User: Which surface of the AgmX/PglI C-terminal domain-containing protein does this nanobody cover?

The bacterial target: MNKLLLVVAFATSACAGGPKRDIRGEIGVKLASAQTPIQACFQNSLYTNRKLRGMYVMQMAVNADTGEFGEINLRRDEPQDPVLRFCVISVLAKLKLDKPPGKRVELESVPIKFDWSNP

The starting nanobody: EVQLVESGGGQVETGGSLRLSCQASGSTFYLYDVAWFRQRPGKEREFVATILDHRGYTTYGSSVKGRFTISRDNAKSTVYLQMNSLKPEDTAVYYCYALPDADRSWGQGTQVTVSS

Predicted starting complex, target first:
């Protein structure tokens, strides 16, 4: 069984003297919670598209007032499987911070790697 | 189980408009995420637009953004694709697809032909 590797890379920003809330850490937790349903997307697409390969690099933003994830675009779409794309977007767009961040947070480059290596 | 029926295709001149419909059977349609895909002649199926079940979140393929609008009417169990400023490159069979239903919830498709 090939393992799905969800690699979340954030551009860290040091906020000197700022609030104690770790908004980027909270975002990381929500993205990590998406790993299992994104793995299901990949496995389902593999069943019907056995040439599925590569990674996504996603752009998205977290809404200032609601904490909802949105503005989801692909900077890189290596698999070129539109059903996989739809499934992944559906998972990410349902993510929401428990508490609104107060200002829009842009995630410019979120890699999603699909591991199809030999077990 | 949801069953999907696409309609509203046809022939239109460049610059024209069409509205496609994706109608679903089933009382839980409002729980579904729905997307439109298309298959242009000689090409692979490609993503067009999606609308999610709860926030009404929408996103579009880059080639249609600004020209196409996806919407839903849950009372009618229907998702629409309003296609404006149509181009010959938009000629395709258009399909709707739903999640989280069974993995193969494709409709039969509706043909759109844009003449120059």
């Amino acid at each position: 069984m090939n393992k799905l590797l969800l690699v979340v890379a954030f551009a860290t920003s040091a906020c000197a003297g700022g609030p104690k809330r770790d908004i980027r850490g909270e975002i990381g937790v929500k993205l990590a919670s998406a790993q299992t349903p994104i793995q299901a997307c990949f496995q389902n697409s593999l069943y019907t598209n056995r040439k599925l390969r590569g990674m996504y690099v996603m752009q998205m933003a977290v809404n200032a007032d609601t904490g909802e994830f949105g503005e989801i675009n692909l900077r890189r779409d290596e698999p070129q499987d539109p059903v996989l794309r739809f499934c992944v977007i559906s998972v990410l767009a349902k993510l929401k911070l428990d508490k609104p961040p107060g200002k829009r947070v842009e995630l410019e480059s979120v890699p999603i790697k699909f591991d199809w290596s030999n077990p | 189980e949801v069953q999907l029926v696409e309609s509203g295709g046809g022939q239109v001149e460049t610059g024209g408009s069409l509205r496609l419909s994706c109608q679903a059977s089933g009382s839980t349609f409002y729980l579904y995420d729905v997307a439109w895909f298309r298959q242009r002649p000689g090409k692979e199926r490609e993503f067009v637009a999606t609308i999610l079940d709860h926030r009404g979140y929408t996103t579009y393929g880059s080639s249609v953004k600004g020209r196409f609008t996806i919407s839903r009417d849950n009372a009618k169990s229907t998702v629409y694709l309003q296609m404006n400023s149509l181009k010959p490159e938009d000629t395709a069979v258009y399909y709707c697809y739903a999640l989280p239903d069974a993995d193969r919830s494709w409709g039969q498709g509706t043909q759109v032909t844009v003449s120059s």

Expert: It covers a helix running roughly from target P82 to K94, a neighbouring helix, and the strand and loop around target E68 to I72. Numbering is sequential along each chain, without an antibody scheme. All structures and binding outcomes here are computed predictions, not assay results.

User: Could A35K in the binder's CDR1 boost binding?

Expert: No, it is predicted to reduce binding sharply. A35 rests against target F86, and the mutant has no reliable docked arrangement. A long, charged lysine probably cannot fit beside that ring.

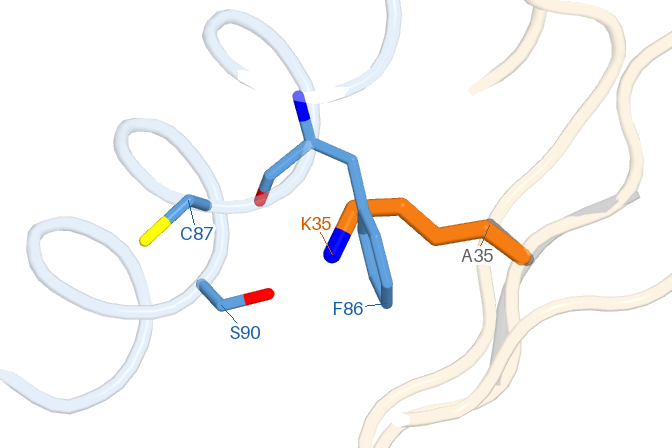
A35K overlaid on the parent's pose near target F86, C87 and S90, with the old side chain gray, the new one orange and target residues blue. Only one of the repeated predictions is pictured each time, with dashes for its possible hydrogen bonds; the text counts only contacts that most of the models share.

User: What is the net effect of V34I, next door?

Expert: No net effect is predicted. Either side chain only grazes target F86, so the extra carbon seems to add little. The starting design remains the parent.

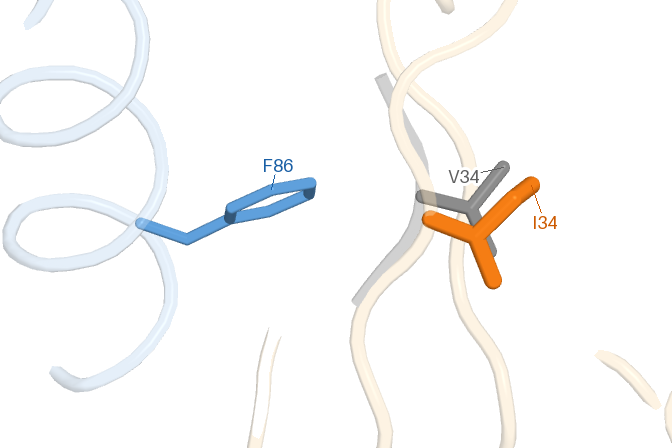
V34I beside target F86.

User: How does Y97I in CDR3 fare against the parent?

Expert: It fares worse in the predictions. Both residues lie against target V83 and F86, so the contacts alone don't explain the loss. A broad aromatic ring may cover that hydrophobic patch better.

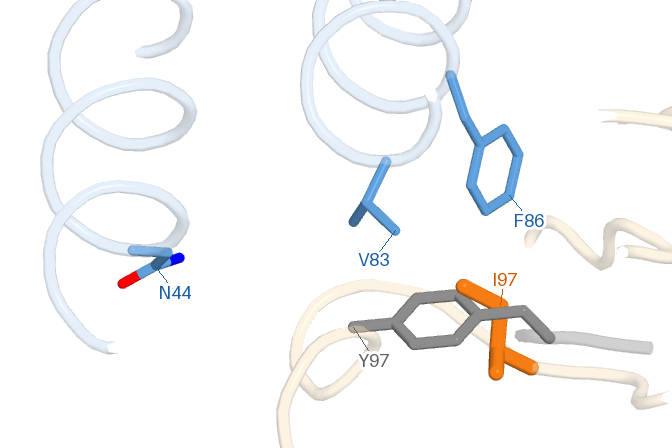
Y97I with target N44, V83 and F86.

User: Does D33L in CDR1 leave binding intact?

Expert: No, it severely impairs predicted binding. D33 touches target F86 and forms a salt bridge with target K94. The mutant has no dependable pose, plausibly because leucine cannot pair with that charge.

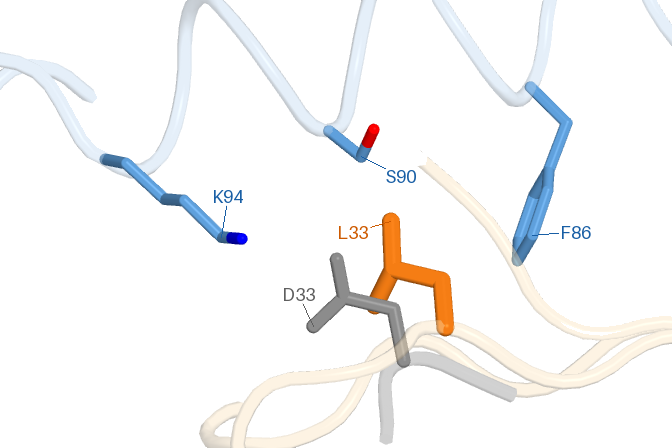
D33L with target F86, S90 and K94.

User: Is H54M in CDR2 worse than the parent?

Expert: No, they're predicted to be comparable. Histidine only brushes target A93 and K94, and methionine makes no lasting contact, so little seems at stake. The parent stays.

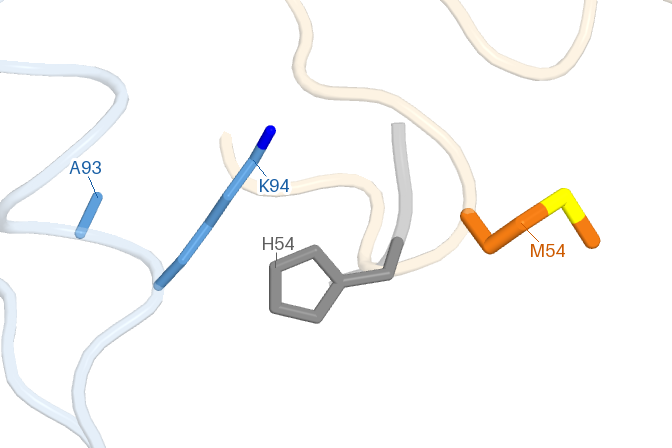
H54M near target A93 and K94.

User: Could H54V+G56N+P100R boost binding?

Expert: Yes, it is predicted to, and this mutant becomes the parent. V54 skims target A93 and K94 as histidine did, positions 56 and 100 have no stable target contact before or after, and binder R104 leaves target Y47. These contacts don't explain the gain, and no single substitution can take the credit.

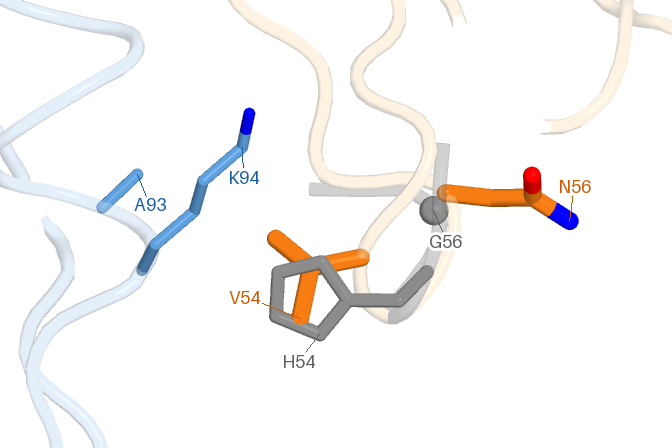
H54V+G56N near target A93 and K94.

User: What is the net effect of Y57Q+L99W+R104N?

Expert: A large predicted loss, with no convincing pose. In the parent, Y57 in CDR2 lies against target G70, I72 and A93 and hydrogen-bonds to the target backbone at E71 and I72. In CDR3, L99 touches target F86 and C87, while R104 hydrogen-bonds to target N44. Any of the three changes could be responsible.

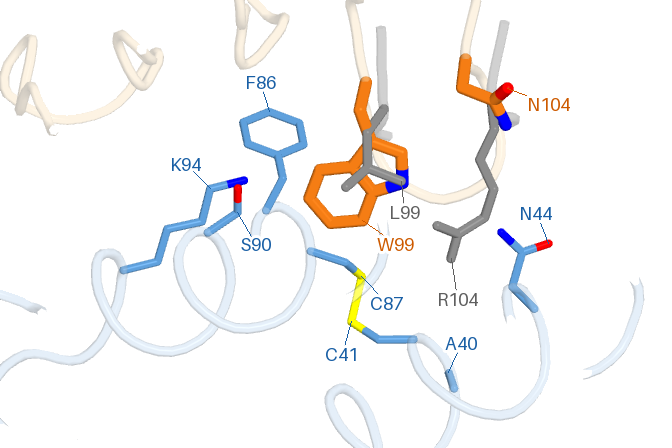
L99W+R104N with target N44, F86 and C87.

User: How does V34I fare on this parent?

Expert: About equally, by prediction. Both side chains again make only glancing contact with target F86, and V34 stays.

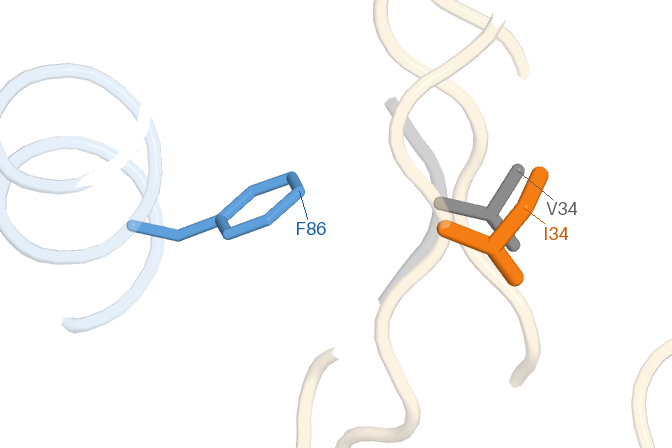
V34I next to target F86.

User: Does L52V+R55Y+Y57F, all in CDR2, leave binding intact?

Expert: No, it impairs predicted binding. V52 keeps leucine's contact with target S90 and adds K94. Y55 touches target E68, K94 and K96 but lacks arginine's salt bridge to E68 and its backbone hydrogen bonds. F57 sits against target I89 and A93, without tyrosine's bonds to the loop. Lost polar contacts may be the cause, though the effects are entangled.

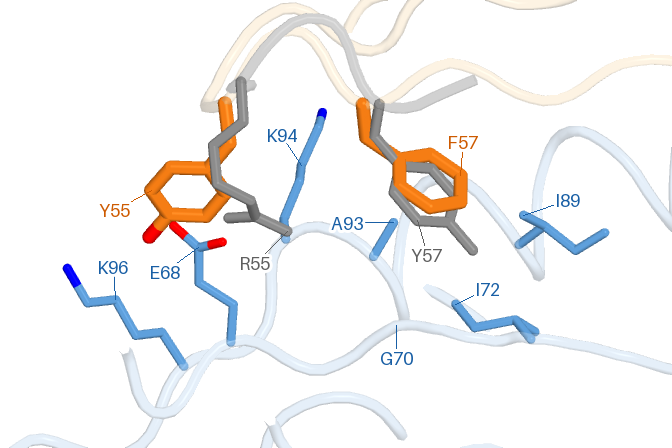
Y57F+R55Y with target E68, I72, I89, A93 and K96.

User: Is R55S+Y57L+R104S worse than the parent?

Expert: Yes, far worse in the predictions. The serines lose the arginines' holds on target E68 and N44, and L57 only grazes target A93, with no bonds to the loop. Three sets of contacts vanish together, so the blame cannot be divided.

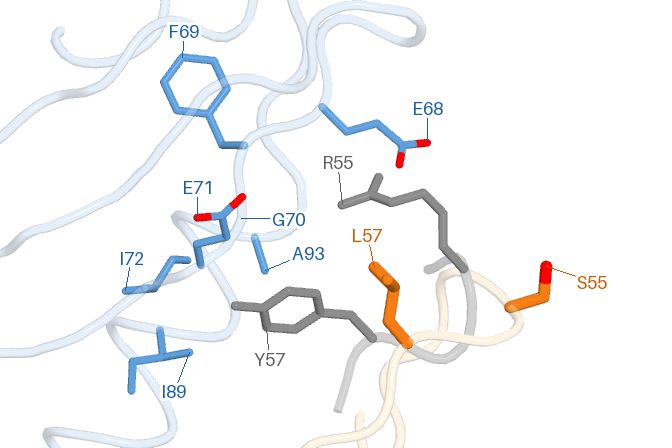
Y57L+R55S with target E68, E71, I72 and A93.

User: Could R55G alone boost binding?

Expert: No, predicted binding stays level, and the parent keeps R55. Glycine gives up the salt bridge to target E68 and the backbone bonds to target F69 and A93. These apparently contribute little overall, which suggests that the preceding combinations suffer mainly from their other substitutions.

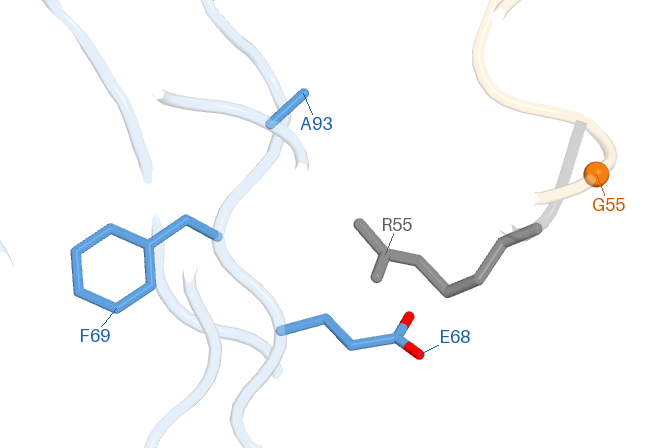
R55G with target E68, F69 and A93.

User: What is the net effect of Y97N?

Expert: A net loss in predicted binding. The small, polar asparagine loses target V83 and scarcely reaches F86, while binder R104 stops packing against target N44. As with isoleucine, the aromatic ring seems to be missed.

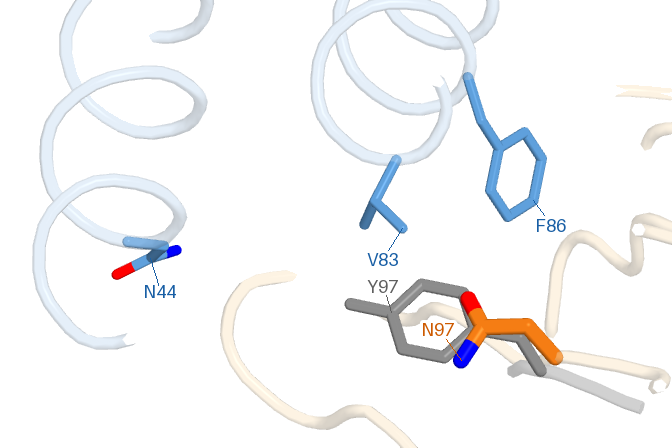
Y97N with target N44, V83 and F86.

User: How does L52V fare on its own?

Expert: It is predicted to fare better, and becomes the parent. Valine retains target S90 and adds K94, which binder D53 now touches too. The shorter side chain may let CDR2 settle closer to the helix.

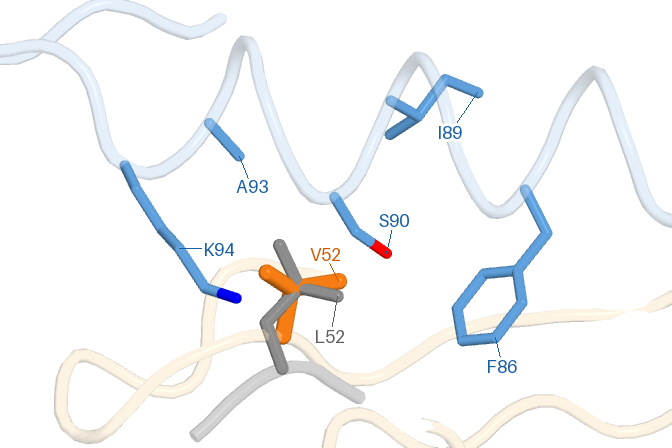
L52V with target S90, A93 and K94.

User: Does Y57W leave binding intact?

Expert: No, it impairs predicted binding. Tryptophan lies against target I72, I89 and A93, but loses G70 and both backbone hydrogen bonds. A larger ring apparently cannot make up for tyrosine's well-placed hydroxyl.

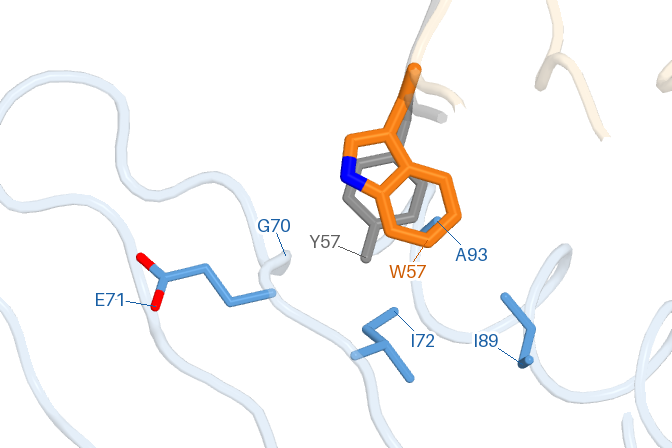
Y57W with target G70, E71, I72, I89 and A93.

User: Is R104L worse than the parent?

Expert: Yes, it is predicted to be far worse. Arginine both touches and hydrogen-bonds to target N44, whereas leucine finds no stable partner. Reaching that amide probably takes a long side chain with a hydrogen-bond donor.

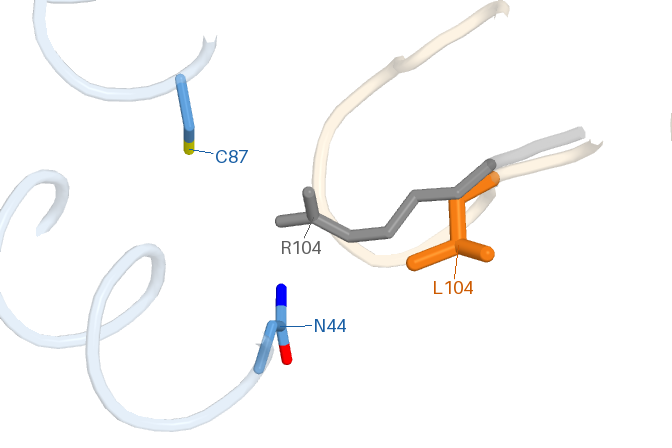
R104L with target N44 and C87.

User: Could R55N+Y57K+L99V boost binding?

Expert: No, it is predicted to reduce binding greatly, and no trustworthy pose emerges. The mutant replaces the binder's partners for target E68, the E71 and I72 backbone, and F86 and C87. Losing Y57 is a plausible cause, but the other two substitutions may contribute.

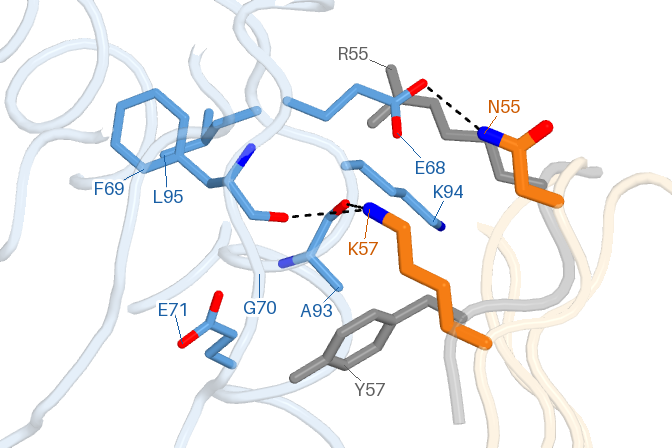
Y57K+R55N with target E68, G70, E71 and A93.

User: What is the net effect of Y57E?

Expert: A large predicted loss. Glutamate only brushes target G70 and E71, without tyrosine's backbone bonds, and may be repelled by E71. Binder D33 gains a hydrogen bond to target S90, but binder V52 loses S90, D53 loses target K94, and R104 loses its bond to target N44, suggesting a wider shift.

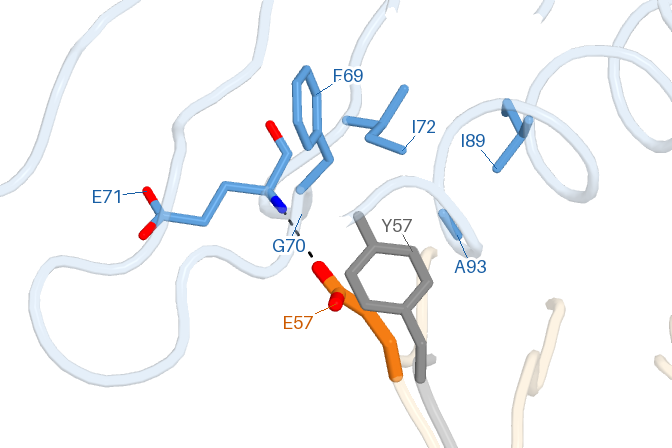
Y57E with target G70, E71, I72 and A93.

User: How does D53S in CDR2 fare?

Expert: Better, by prediction, and it becomes the parent. Serine has less contact with target K94 than aspartate did, but binder V54 now packs against that lysine and binder R55 gains a backbone hydrogen bond to target L95. The benefit may come from how the neighbouring residues settle.

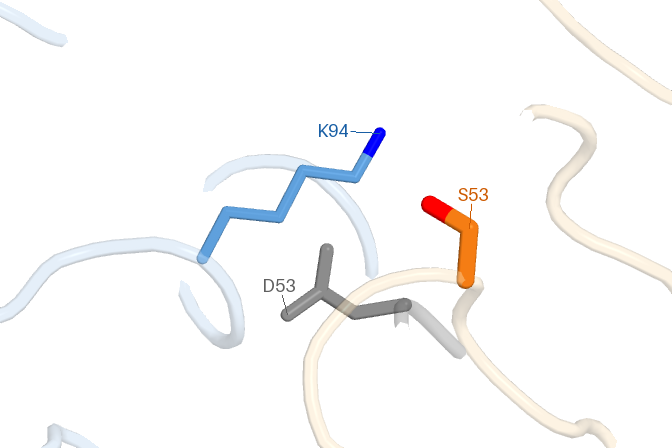
D53S beside target K94.

User: Does T50A in CDR2 leave binding intact?

Expert: Yes, and it improves predicted binding, so it is kept. Alanine still touches target F86, and the binder's framework residue F47 now reaches that ring too. Trimming threonine probably gives F86 a better-fitting, less polar pocket.

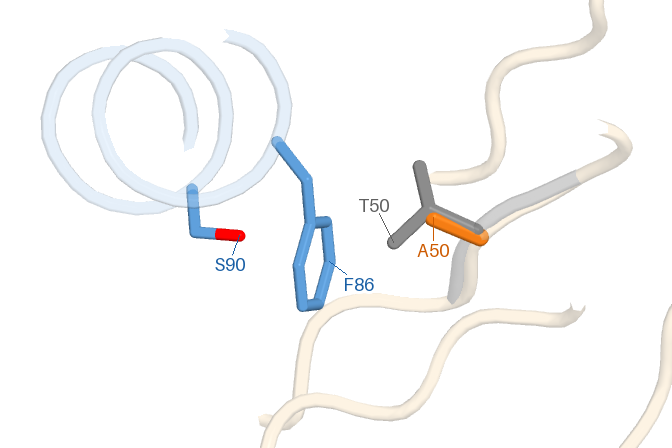
T50A with target F86 and S90.

User: Which design is best overall?

Expert: The one carrying T50A+L52V+D53S+H54V+G56N+P100R. It is predicted to bind far better than the starting nanobody, with a confidently modelled interface.

Its sequence: EVQLVESGGGQVETGGSLRLSCQASGSTFYLYDVAWFRQRPGKEREFVAAIVSVRNYTTYGSSVKGRFTISRDNAKSTVYLQMNSLKPEDTAVYYCYALRDADRSWGQGTQVTVSS

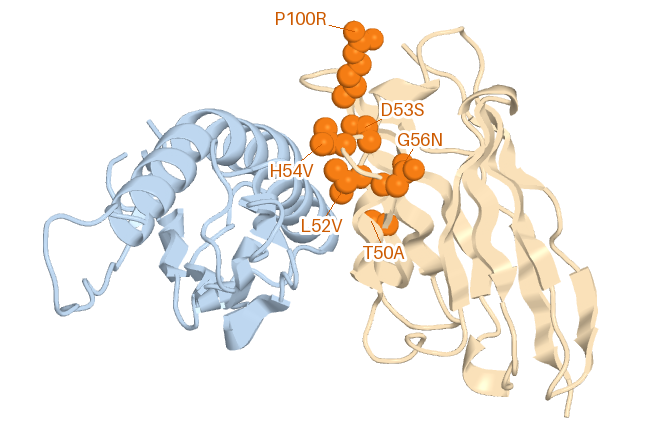
The whole final complex, with the target pale blue, the binder pale orange and side chains that differ from the start as orange spheres.

User: What does this target want from a binder?

Expert: The predictions favor a hydrophobic pocket around target F86, lined by binder A35, F37, F47, A50, Y97 and L99, with F37, Y97 and W106 covering target V83. Small side chains suit binder positions 35 and 50, and tyrosine suits 97 better than isoleucine or asparagine.

Around that pocket they favor three polar anchors on the binder: acidic D33 for target K94, the ring and hydroxyl of Y57 for the loop at target E71 and I72, and long, hydrogen-bonding R104 for target N44. Compact V52 and S53 suit the end of the target helix. Binder positions 34, 54 and 55 appear more tolerant, despite R55's salt bridge.

The changes predicted to be worth avoiding are lysine at binder position 35, leucine at 33 or 104, and replacing Y57, even with another aromatic residue.